# Designing a minibinder against a putative Halorhodospira transposase

The site on this putative transposase from Halorhodospira mixes two kinds of chemistry. Its helices present methionines, a tryptophan and a phenylalanine, which favor burial, among arginines and acidic residues, which need water or polar partners. A binder has to cover the first group while accommodating the second.

Target sequence: MTGIVSRSRQEGRQEGRQEGRQEGRLESEAKMLARMLERRFGPVNNQQLERIRSADEQTLWAWSDRVFQADSADEVLDSQS

Starting design, an 85-residue minibinder: KLKELLEAILNLLEVLFEHVKQNPLPGHALDSILSIAFRALEIVKEASDASNGDDDEEENKKIKKEIKKLVKEIKEYIEKAKKKR

All structures and outcomes here come from computational prediction, with no binding measured. Each step mutates the binder and is compared with the parent sequence, the best design up to that point.

## Step 1: L to A at position 34

Mutating L to A at position 34 is predicted to leave binding about the same. Neither side chain at this spot on the binder's second helix keeps a steady contact with the target, so the parent sequence stays.

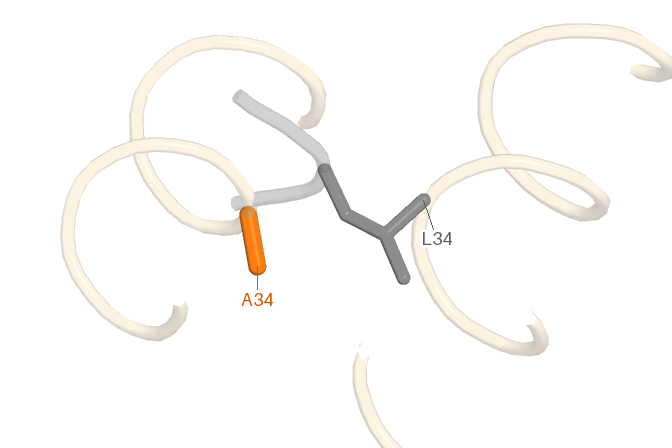
L to A at position 34, with no target residue near enough to draw; close-ups show old side chains in gray, new ones in orange and target residues in blue. In every panel, a dashed line is a polar contact in that particular model; a bond that most other predictions lack is treated as absent in the text.

## Step 2: R to V at position 39

R to V at position 39, also in the second helix, is predicted to diminish binding and is dropped. The arginine lies against target D65, whereas the valine variant has no reliable placement. A short, neutral side chain is probably a poor partner for that carboxylate.

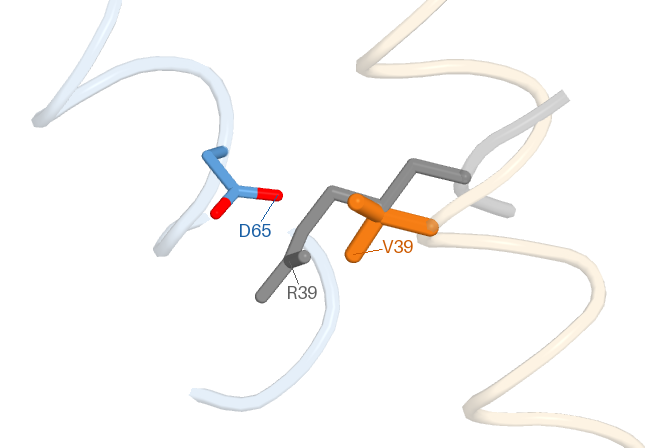
R to V at position 39, beside target D65.

## Step 3: P to H at position 24

Predicted binding is essentially unchanged by P to H at position 24. This loop position makes no lasting target contact with either residue, and the proline remains.

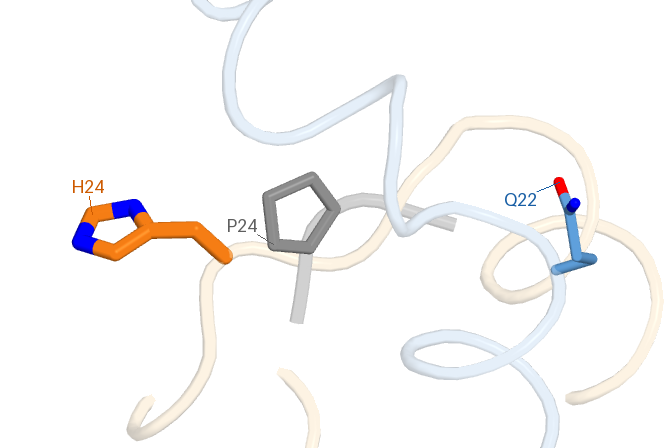
P to H at position 24, with target Q22.

## Step 4: I to T at position 36

I to T at position 36 is predicted to be roughly neutral. In the second helix, isoleucine rests on target W61 and F68. Threonine keeps F68, loses W61 and hydrogen-bonds to target D65, perhaps an even trade of nonpolar for polar contact. The parent sequence stands.

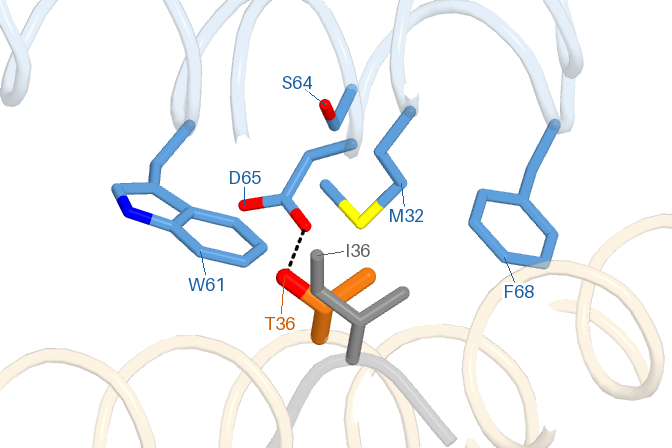
I to T at position 36, among target M32, W61, S64, D65 and F68.

## Step 5: L to M at position 13

Changing L to M at position 13 makes little difference to predicted binding. Both are flexible, nonpolar and similar in size, and both reach from the first helix to target F68. Leucine is retained.

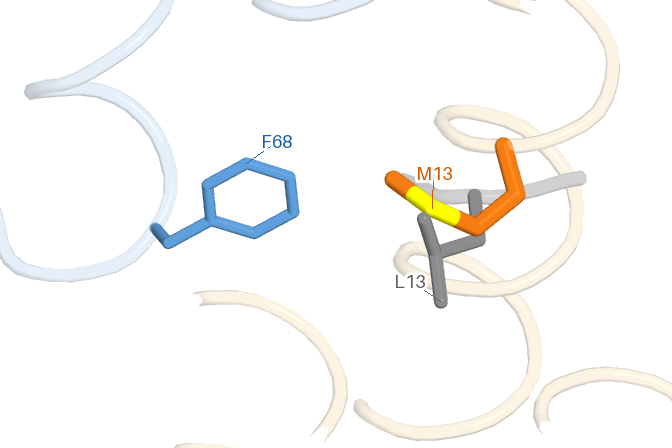
L to M at position 13, next to target F68.

## Step 6: L to A at position 12

L to A at position 12 is predicted to boost binding greatly, and this variant becomes the parent sequence. The leucine, in the first helix, touches target M36, R40, V67 and F68, while alanine keeps only M36 and F68. Elsewhere, binder H19 gains contact with target E29, and binder R39 hydrogen-bonds to the backbone of target D65. The smaller side chain may let both helices settle better against the site.

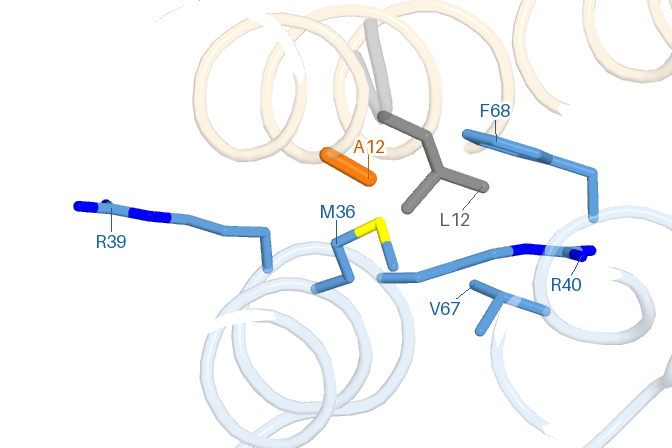
L to A at position 12, surrounded by target M36, R39, R40, V67 and F68.

## Step 7: L to Y at position 13

With L to Y at position 13, binding is predicted to diminish sharply. Leucine sits against target F68, but the tyrosine variant cannot be placed with confidence and is discarded. Since methionine is tolerated, the rigid ring or its hydroxyl may be what fits poorly.

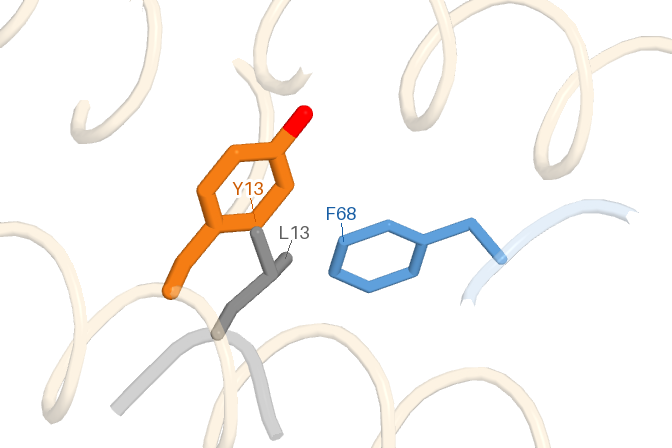
L to Y at position 13, near target F68.

## Step 8: L to E at position 13, L to N at 16, P to A at 26 and S to D at 35

Together, L to E at position 13, L to N at 16, P to A at 26 and S to D at 35 are predicted to diminish binding severely, and none is kept. In the parent sequence, binder L13 covers target F68 and binder L16 covers target M32 and M36. Binder P26 and S35 only graze target R25 and D65, respectively.

The variant has no dependable pose. Polar groups facing nonpolar surface, or an aspartate near D65, could be responsible, but the effects cannot be separated.

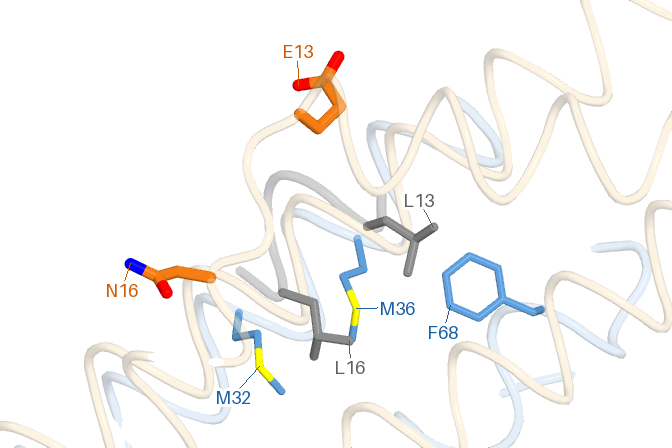
L to N at position 16 and L to E at 13, overlaid on the earlier pose with target M32, M36 and F68.

## Step 9: I to L at position 9

I to L at position 9 is predicted to diminish binding substantially, so isoleucine stays. It meets target F68 from the first helix, and the leucine variant has no convincing arrangement on the target. The two differ only in branching, and the contacts do not explain so large an effect.

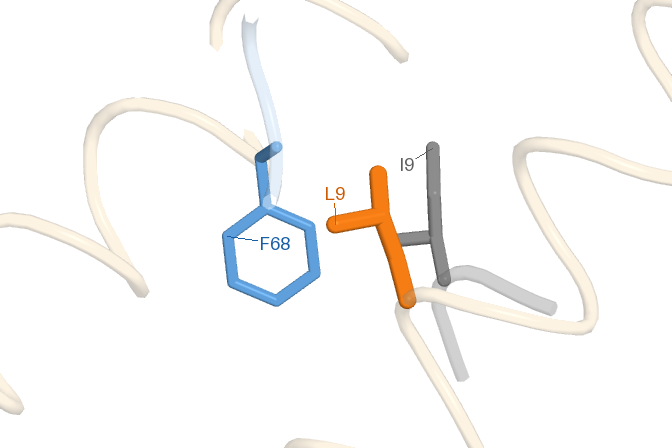
I to L at position 9, overlaid on the earlier pose with target F68.

## Step 10: H to R at position 19

Replacing H with R at position 19 is predicted to diminish binding strongly. Histidine, in the first helix, lies against target S28, E29 and M32. Arginine keeps M32 and hydrogen-bonds to S28, but loses E29 despite its complementary charge. Binder N23 also loses its hydrogen bond to S28. The compact ring seems to suit this patch better and is retained.

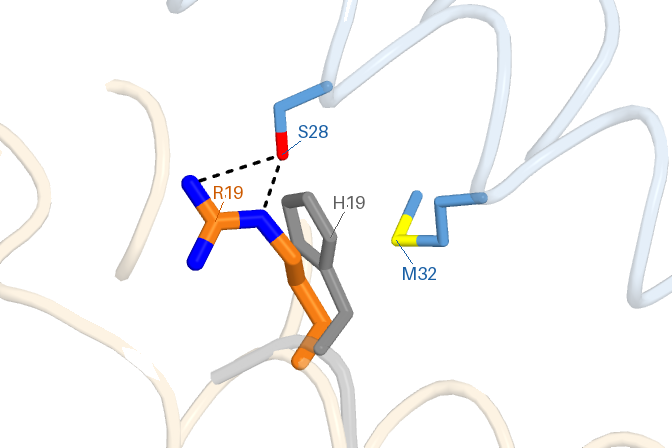
H to R at position 19, with the old binder overlaid on the new pose beside target S28 and M32.

## Step 11: A to G at position 8, A to V at 12, R to N at 39 and A to L at 40

A to G at position 8, A to V at 12, R to N at 39 and A to L at 40 are jointly predicted to diminish binding by a wide margin. Beforehand, binder A8 touches target R40, binder A12 touches target M36 and F68, and binder A40 also meets F68. Binder R39 forms a salt bridge with target D65.

The variant's placement is uncertain, and it is set aside. Added bulk near F68 and the removed charge are both plausible causes, though neither is isolated here.

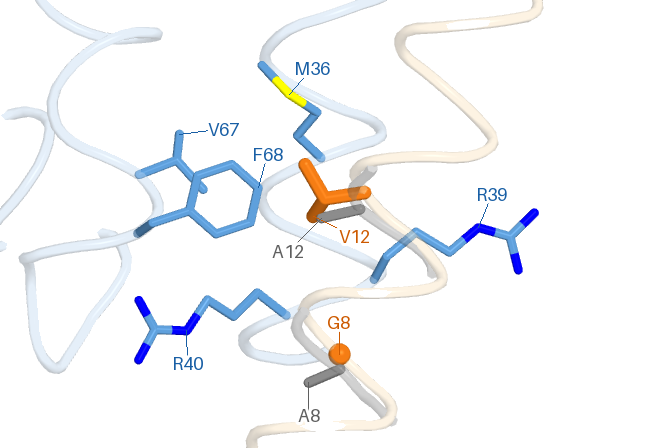
A to V at position 12 and A to G at 8, overlaid on the earlier pose with target M36, R39, R40, V67 and F68.

## Step 12: A to E at position 40

On its own, A to E at position 40 is predicted to diminish binding markedly. Alanine's methyl group, on the second helix, rests against target F68, while the glutamate variant yields no trustworthy pose. A larger, charged group is probably costly to bury against that ring. Alanine stays.

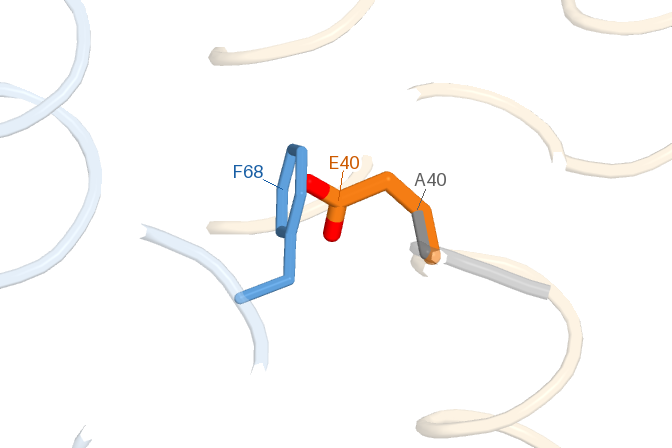
A to E at position 40, overlaid on the earlier pose with target F68.

## Step 13: I to V at position 36

I to V at position 36 is predicted to diminish binding and is not adopted. Isoleucine now touches target W61, S64, D65 and F68. Valine no longer reaches W61, and binder N23 loses its hydrogen bond to target S28. Threonine also loses W61 in step 4 but may compensate through its bond to D65, although that comparison involves an earlier parent sequence.

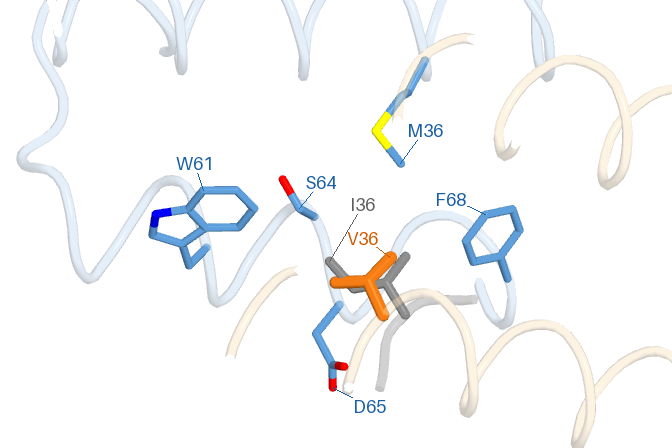
I to V at position 36, among target M36, W61, S64, D65 and F68.

## Step 14: I to T at position 43

Mutating I to T at position 43 is predicted to boost binding, giving a new parent sequence. Isoleucine, in the second helix, leans on target F68 and Q69. Threonine hydrogen-bonds to Q69 and to the backbone of F68, suggesting that a small hydroxyl-bearing residue better matches this polar edge.

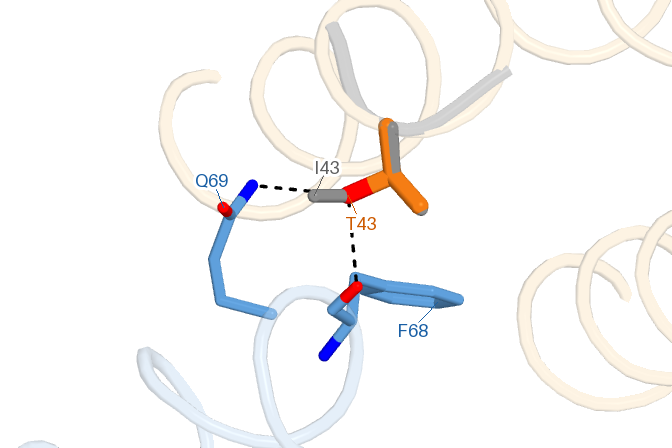
I to T at position 43, beside target F68 and Q69.

## Step 15: R to K at position 39

R to K at position 39 leaves predicted binding much as it is, and arginine remains. Lysine preserves the salt bridge to target D65 and also touches target Q69. Taken with the valine result, this suggests that a long, positive side chain is what matters.

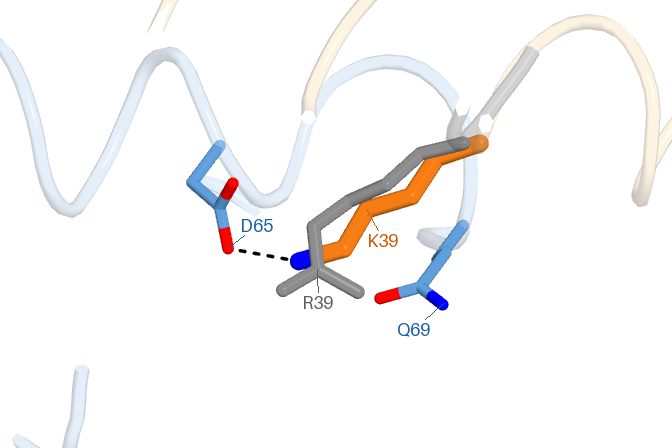
R to K at position 39, with target D65 and Q69.

## Step 16: A to S at position 8

A to S at position 8 is predicted to boost binding and is carried forward. Serine keeps alanine's contact with target R40 and adds a hydrogen bond to it, while binder A12 also comes to touch R40. The hydroxyl likely gives the arginine a polar partner with little added bulk.

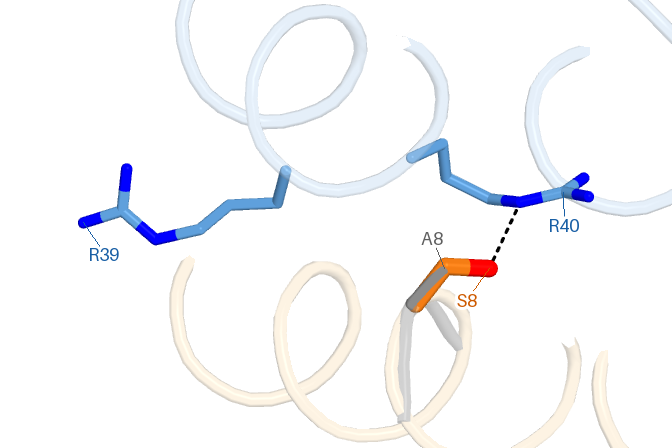
A to S at position 8, near target R39 and R40.

## Step 17: I to A at position 9, N to G at 11, D to A at 55 and I to L at 63

The combination of I to A at position 9, N to G at 11, D to A at 55 and I to L at 63 is predicted to boost binding, and all are kept. Binder A9 still meets target F68, while G11 only brushes target R39, where asparagine sits against it. Binder positions 55, in a loop, and 63, in the third helix, have no steady target contact before or after.

Elsewhere, binder P26 settles against target R25, and binder H28 and S35 hydrogen-bond to target E57 and D65, respectively. Binder L16 loses contact with target M32 and M36. Smaller side chains may let the binder shift, but no single mutation can take the credit.

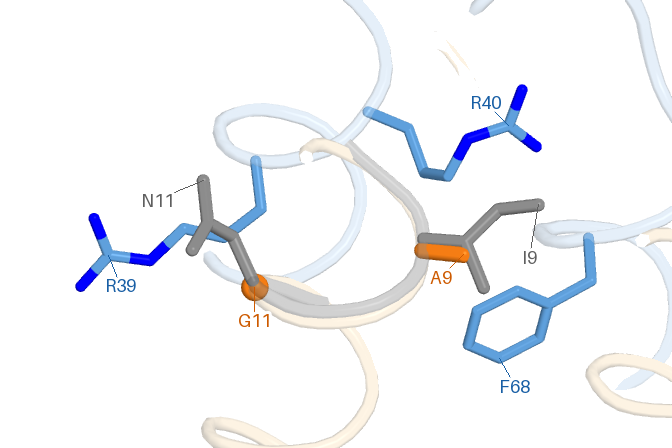
I to A at position 9 and N to G at 11, with target R39, R40 and F68.

## The final design

The variant from step 17 is the best overall, with a confidently modelled interface and far better predicted binding than the starting design.

Final sequence: KLKELLESALGALEVLFEHVKQNPLPGHALDSILSIAFRALETVKEASDASNGDADEEENKKLKKEIKKLVKEIKEYIEKAKKKR

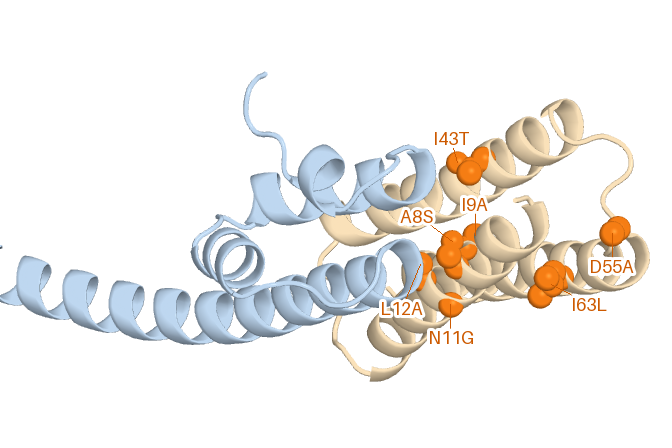
The final complex, with the target in pale blue, the binder in pale orange and side chains that differ from the start as orange spheres.

## What this target wants from a binder

The predictions favor close, nonpolar coverage of target F68 by binder positions 9, 12, 13, 36 and 40. Alanine suits 12 and 40, and appears at 9 in the final design. Leucine or methionine suits 13. Isoleucine at 36 also reaches target W61, alongside binder A29, S32 and I33, while binder V15 covers target M32 and M36.

Around this core, the predictions favor matched polar groups: serine at 8 for target R40, histidine at 19 for target S28 and E29, arginine or lysine at 39 for target D65, and threonine at 43 for the backbone of target F68.

They disfavor leucine at 9 or 12, tyrosine at 13, arginine at 19, valine at 36 or 39, and glutamate at 40. Near F68, the modelled fit appears to depend more on side-chain size and shape than on adding hydrophobic surface.